Q: The target is a bacterial Tox-ART-HYD1 domain-containing protein, possibly just one domain of it: MDPLGLTTGGCGVTKSNKNILYHYTDDDGLAGILKSKEMRPSLKANNPKDARYGDGQYFTDIIPGTKTNAQLSRKFIRIPFLGDKFKNYIAVDVTGLDVVKGRDGVFVILNDGNLNINGRVVGFGVNE

The starting binder is a nanobody, numbered sequentially along its chain: QVQLVESGGGLVQAGDSLRLSCAASGLTSNDYDLGWFRQAPGREREFVASIDDDGETTYGTDSVKGRFAISRDNAKNTMYLQMNSLKPEDTAVYYCAAFEEGESKKDYAYWGQGTQVTVSS

Co-folded model of the target and the binder:
Amino acid sequence: MDPLGLTTGGCGVTKSNKNILYHYTDDDGLAGILKSKEMRPSLKANNPKDARYGDGQYFTDIIPGTKTNAQLSRKFIRIPFLGDKFKNYIAVDVTGLDVVKGRDGVFVILNDGNLNINGRVVGFGVNE
Amino acid sequence: QVQLVESGGGLVQAGDSLRLSCAASGLTSNDYDLGWFRQAPGREREFVASIDDDGETTYGTDSVKGRFAISRDNAKNTMYLQMNSLKPEDTAVYYCAAFEEGESKKDYAYWGQGTQVTVSS
Repeated sequence: MDPLGLTTGGCGVTKSNKNILYHYTDDDGLAGILKSKEMRPSLKANNPKDARYGDGQYFTDIIPGTKTNAQLSRKFIRIPFLGDKFKNYIAVDVTGLDVVKGRDGVFVILNDGNLNINGRVVGFGVNE
Repeated sequence: QVQLVESGGGLVQAGDSLRLSCAASGLTSNDYDLGWFRQAPGREREFVASIDDDGETTYGTDSVKGRFAISRDNAKNTMYLQMNSLKPEDTAVYYCAAFEEGESKKDYAYWGQGTQVTVSS
């Protein structure tokens, strides 16, 4: 696996050693994020399992291709059956953002609104 | 081959209890998770509860937590969902599901045919 970028399906991958975190999402989520350059917050009111550490944008340091979609599902929402929610990733440079660690492998930017990630996307693709 | 067979559904009155069973066969490892999902007409399939191979449970929403209880009997390869204090909004087709991690980071999810639960007011 090329840790500096992804080649299959990914076209915007750039080399970076900055503070890179990953957001895993389904097809609609990836398409929406790439179009808008914004990430919507996970809200406890919508789904408590998606916002265990507060409302905001959730990230991990788990590198794409190192855990299956079901392993990610089990790790982040404690059930393996929702792997489709984790089939794609987007690599985001979070340098300068206020990132709070929730637990091992789980990071959040606490936020009740959208996070602008324009200029921060360093890669995206399918988790394989 | 893996087979999941649900039973125990039916028509009940609000406030009643019902116990669903899921008999699992053909799983190739001891390390598998079992879960219940439900789908009401016109709605997306919804996670209800799961139980892992260590017996740890997870419940979908606060509306089921405390009313529903998932358990498993590994000797019988059978999972149960005890549903108490049933409400009309619990009306749905309930699906048993199993998850098994395969070789080379491949995942296998198996689903039953479903059993109808109808709660009349």

Where does it sit?

A: The structures are modeled, so every effect on binding is a prediction rather than a measurement. The site spans the target's G65 to T68 loop, helical residues including A70, Q71 and R74, and a loop running R78, I79, P80, F81, L82. The binder meets it with all three CDRs and some framework.

Q: The binder's A109, in CDR3, has no steady target contact. What happens to binding with A109->E?

A: It is predicted to improve, and this mutant becomes the parent, the base for further substitutions. E109 only grazes target F81. Elsewhere, binder D33 and F99 gain packing on target R74, and F47 on target L82, while binder E101 loses a hydrogen bond to target Q71. The benefit may be indirect, through closer seating.

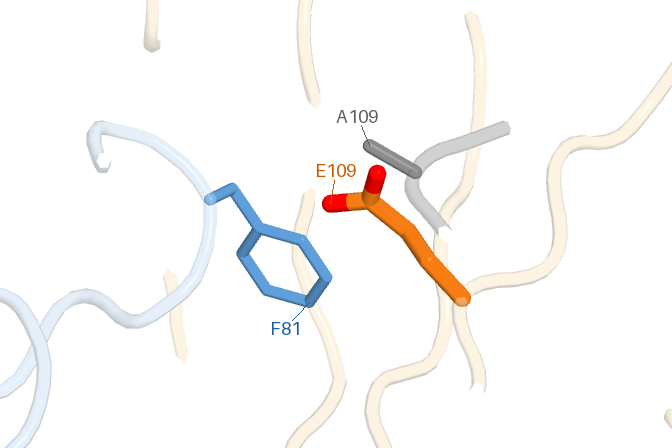
A109->E near target F81, with the old side chain gray, the new one orange and target residues blue. Only one of the repeated predictions is pictured each time, with dashes for its possible hydrogen bonds; the discussion ignores those that don't recur across predictions.

Q: Binder S50, in CDR2, brushes target R78 and I79. Should we expect improvement from S50->D?

A: No, expect a large decline, with no reliable pose. The parent stays. Despite the nearby arginine, a carboxylate is probably costly to bury beside the hydrophobic I79 to F81 stretch.

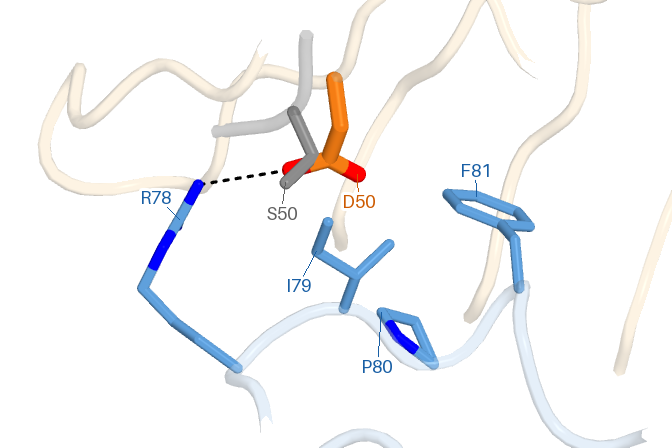
S50->D with target R78, I79, P80 and F81.

Q: Binder T58, in CDR2, rests against target I79. T58->F would impair recognition. True?

A: Not true; predicted recognition improves, making this the new parent. F58 lies against both R78 and I79 of the target, and binder S50 now packs against target F81. The ring likely covers more nonpolar surface than threonine can, including the arginine's stalk.

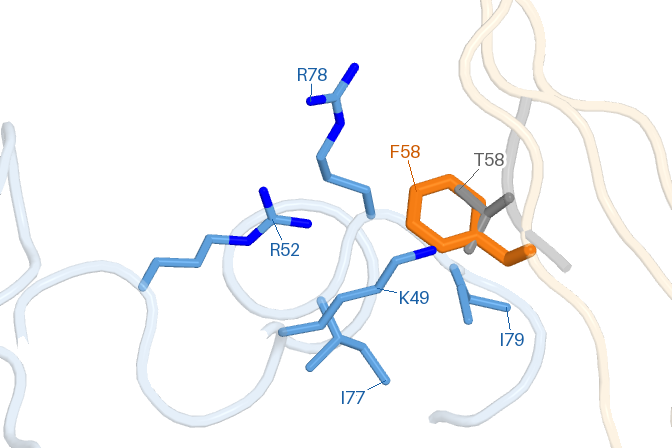
T58->F with target K49, I77, R78 and I79.

Q: Binder D33, in CDR1, salt-bridges target R74 and touches P80. In CDR3, F99 contacts target A70, R74, P80 and F81, while K105 lies along the target's G65 loop, hydrogen-bonding to its backbone. Is binding gained or reduced with D33->N, F99->H and K105->Y together?

A: Sharply reduced in the prediction, with no trustworthy pose, so the parent stays. Removing a charge pair, making a central ring more polar and replacing the lysine could each hurt, but their shares cannot be separated.

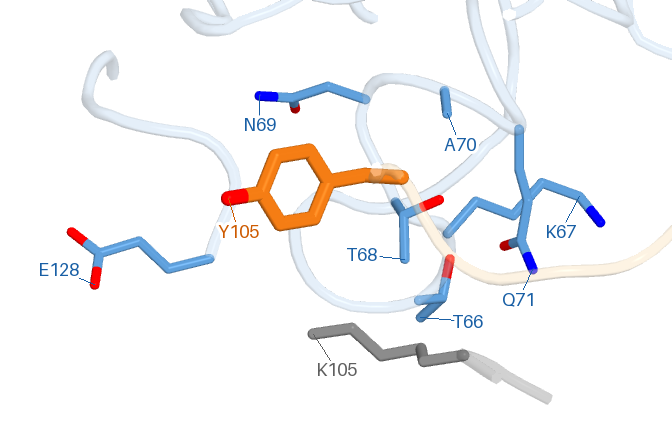
K105->Y overlaid on the parent's pose, with target T66, K67, T68, Q71 and E128.

Q: Binder G102, in CDR3, just reaches target Q71. What does G102->R do to binding?

A: The prediction is roughly unchanged, and it is not kept. R102 finds no steady partner. Binder E103 and S104 gain hydrogen bonds involving backbone, to target Q71 and T66, but other contacts go, including binder D54's salt bridge to target R78. Gains and losses may cancel.

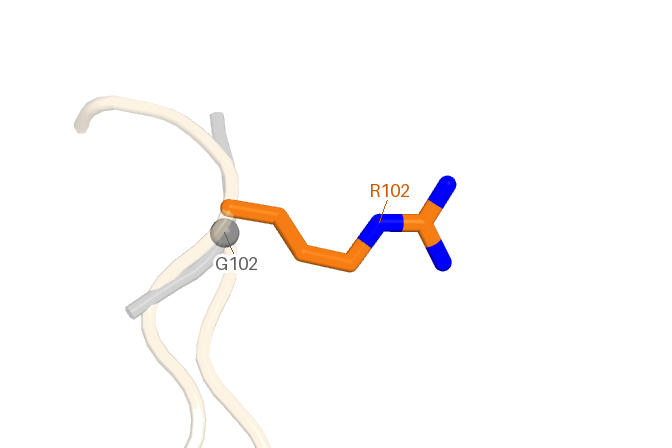
G102->R, with no target residue close enough to draw.

Q: Binder E101, in CDR3, packs against target Q71 and salt-bridges R74. Would E101->V improve the binder?

A: No, expect a decline; the parent stays. V101 hardly reaches target R74, binder D107 loses hold of target Q71, and the bridge from binder D54 to target R78 goes. Valine is short and uncharged, so losing the R74 pairing plausibly matters in this setting.

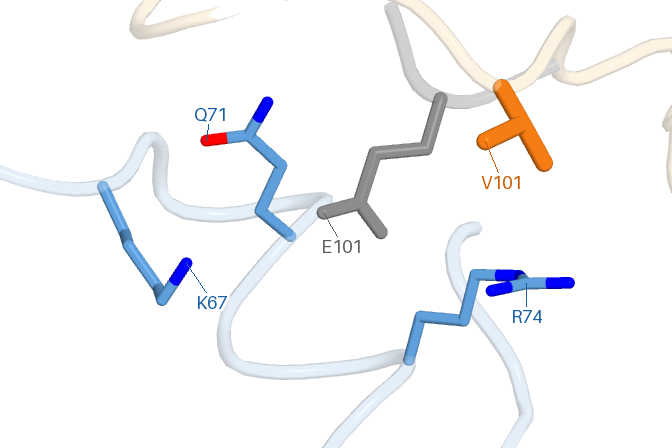
E101->V with target K67, Q71 and R74.

Q: Binder D54, in CDR2, forms that bridge to target R78. Is it true that D54->N would impair recognition?

A: No, predicted recognition stays steady, and so does the parent. N54 has no lasting contact, and binder D33 loses packing on target R74. The bridge seems dispensable, perhaps because water competes for it.

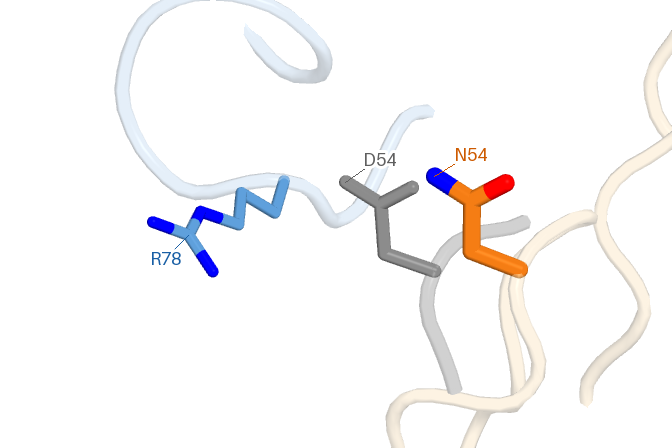
D54->N with target R78.

Q: Binder G35, in CDR1, grazes target F81; F58 covers target R78 and I79; F99 sits among target A70, R74, P80 and F81. Do G35->R, F58->V and F99->R together gain or reduce binding?

A: They greatly reduce predicted binding, leaving no dependable pose, and are dropped. Two rings disappear and two bulky positive charges arrive near target F81 and R74. Crowding, repulsion or lost packing could explain it, with no single substitution isolated.

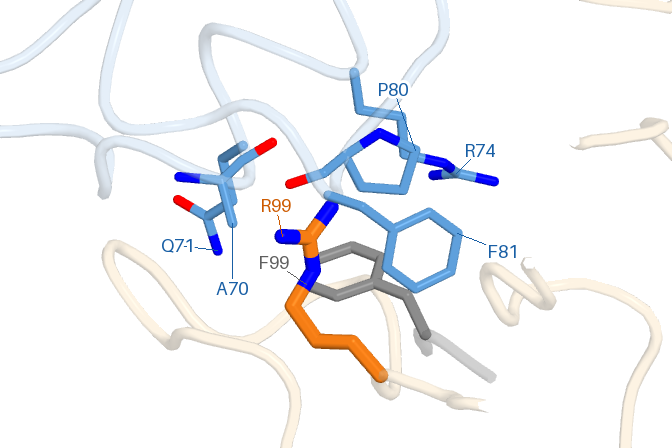
F99->R overlaid on the parent's pose, with target A70, Q71, R74, P80 and F81.

Q: Binder S29 in CDR1 and E103 in CDR3 have no steady contacts, while D54 pairs with target R78. What happens with S29->I, D54->R and E103->L?

A: Predicted binding improves, and all three enter the parent. None of the new side chains steadily touches the target, so contacts do not explain the gain, and none can take individual credit.

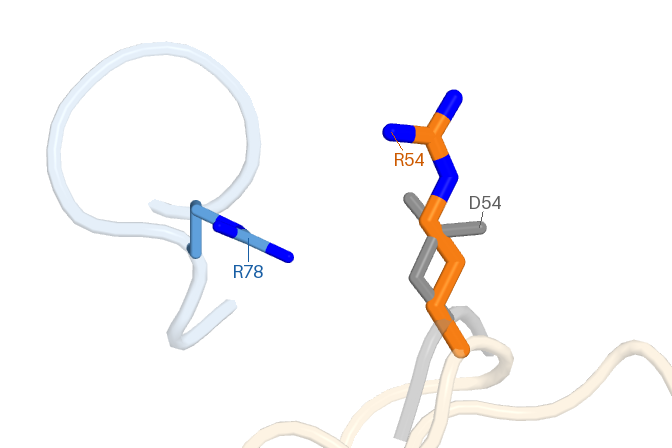
D54->R with target R78.

Q: In this parent, binder E101 still contacts target Q71 and bridges to R74. Should we expect E101->V to help here?

A: No, a decline is expected, and it is not kept. V101 packs against target R74 but cannot pair with its charge. Binder K105 also loses packing on target G65 and T68, and D107 on target Q71, suggesting that CDR3 loosens.

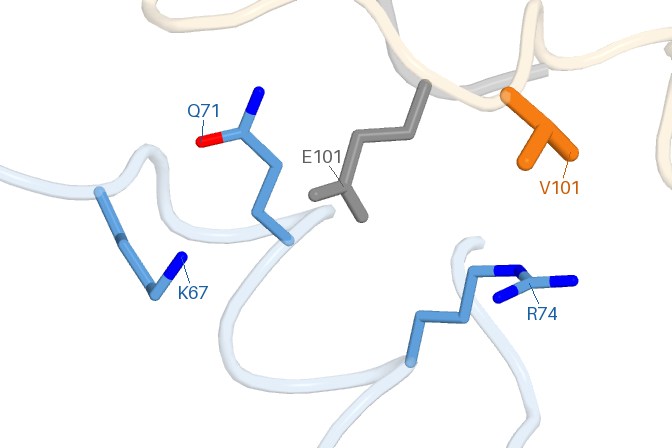
E101->V in the updated parent, with target K67, Q71 and R74.

Q: In the binder's CDR3, F99 contacts target A70, R74, P80 and F81, E100 touches nothing steadily, and G102 skims target Q71. Combining F99->Y, E100->Y and G102->R would impair recognition. True?

A: Not true; modeled recognition holds level, and the parent stays. Y99 keeps the same partners, Y100 finds none, and R102 makes a backbone hydrogen bond with target Q71. Lost packing by binder K105 and D107 may offset that bond.

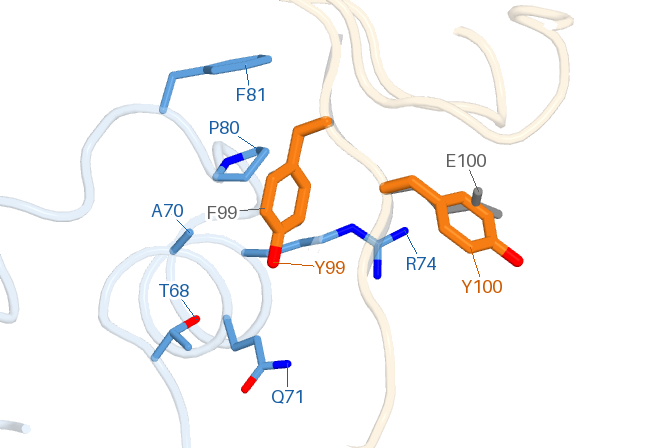
F99->Y and E100->Y with target A70, R74, P80 and F81.

Q: Is binding gained or reduced with F99->Y alone, changing the binder's ring against target A70, R74, P80 and F81?

A: Neither, by prediction, so F99 remains. Tyrosine keeps the same contacts, suggesting that the ring does the work and the hydroxyl adds little.

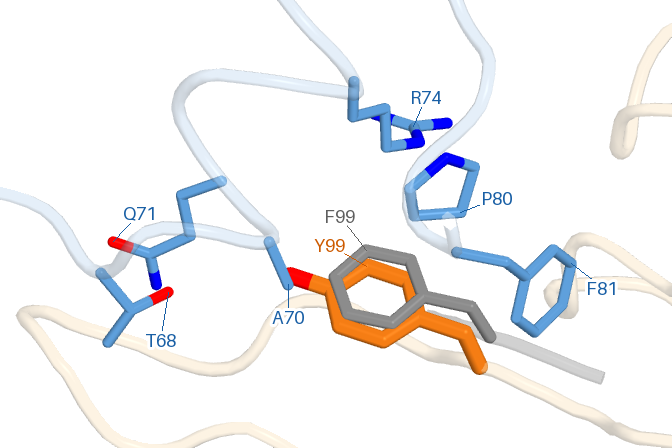
F99->Y with target A70, Q71, R74, P80 and F81.

Q: Binder A98, in CDR3, lightly touches target F81. What happens with A98->F?

A: Nothing much is predicted, and it is not kept. F98 still only skims F81, so its extra bulk probably points away from the target.

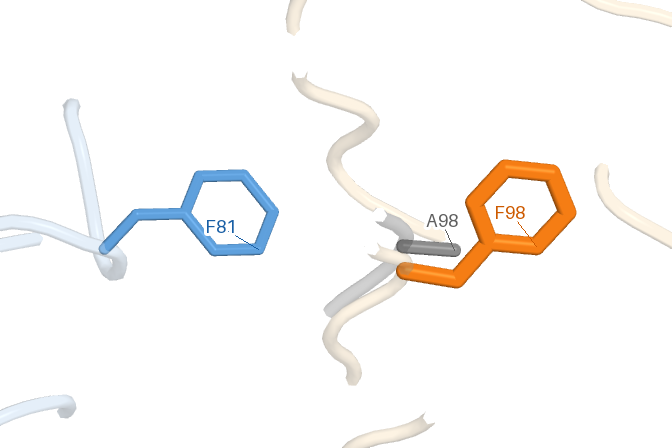
A98->F with target F81.

Q: Binder F99 packs around target P80 and F81, E100 has no steady partner, and E101 engages target Q71 and R74. Should we expect improvement from F99->Y, E100->Y and E101->V together?

A: No, expect no meaningful change; the parent stays. Y99 retains its contacts, Y100 makes none, V101 rests on target R74, and binder K105 lets go of target G65 and T66. Since E101->V alone is predicted to weaken binding, the tyrosines may compensate, though the contacts do not show how.

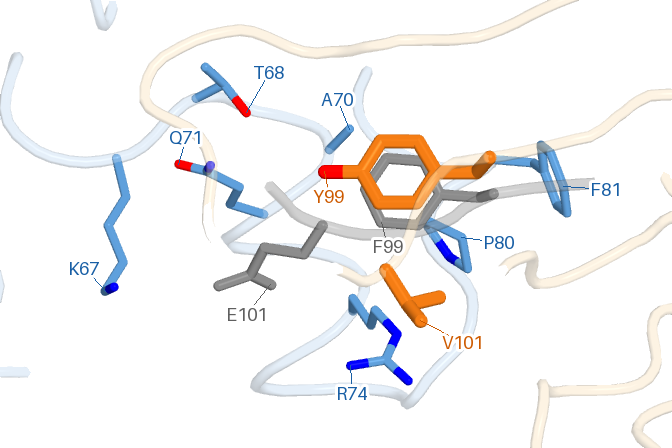
F99->Y and E101->V with target Q71, R74, P80 and F81.

Q: Binder N30, in CDR1, has no steady target contact. N30->S would impair recognition. True?

A: Not true; predicted recognition is about the same, and N30 stays. Serine makes no steady contact either, so the position likely matters little to the interface.

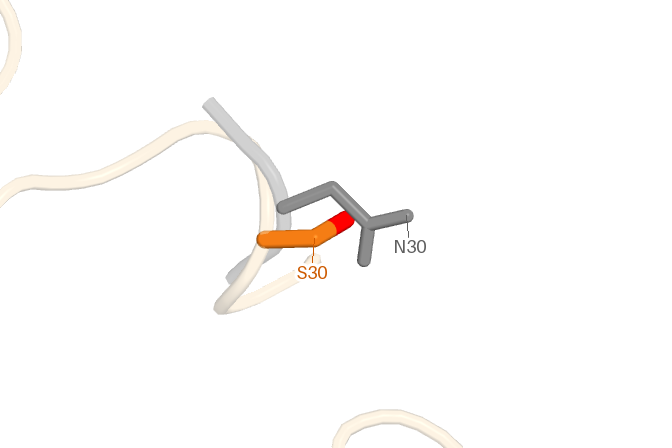
N30->S, with no target residue close enough to draw.

Q: Which design comes out best?

A: The one carrying S29->I, D54->R, T58->F, E103->L and A109->E. It is predicted to bind far better than the start, with moderate confidence in its interface: QVQLVESGGGLVQAGDSLRLSCAASGLTINDYDLGWFRQAPGREREFVASIDDRGETFYGTDSVKGRFAISRDNAKNTMYLQMNSLKPEDTAVYYCAAFEEGLSKKDYEYWGQGTQVTVSS

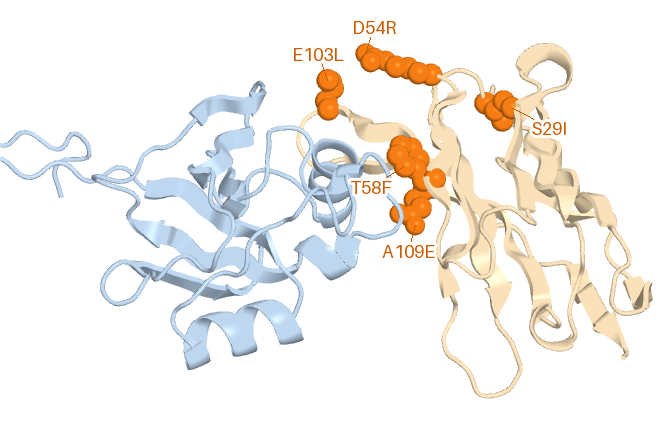
The final complex, target pale blue and binder pale orange, with side chains that differ from the start as orange spheres.

Q: What does this target want from a binder?

A: The predictions favor nonpolar cover for the target's I79 to L82 stretch, supplied by binder F37, F47, A97, phenylalanine at 58, and phenylalanine or tyrosine at 99. Acidic side chains suit the target's arginines: binder D33, D53 and E101 pair with R74, and D52 and E56 with R78, while an acid at 54 is optional. Binder K105 and D107 hold the target's G65 to Q71 region through hydrogen bonds and packing, with K105 also bridging to target E128. Glutamate is favored over alanine at binder 109, apparently indirectly.

The predictions argue against aspartate at binder 50, valine at 101 on its own, and combined changes that replace the ring at 99 with histidine or arginine while disturbing other contacts.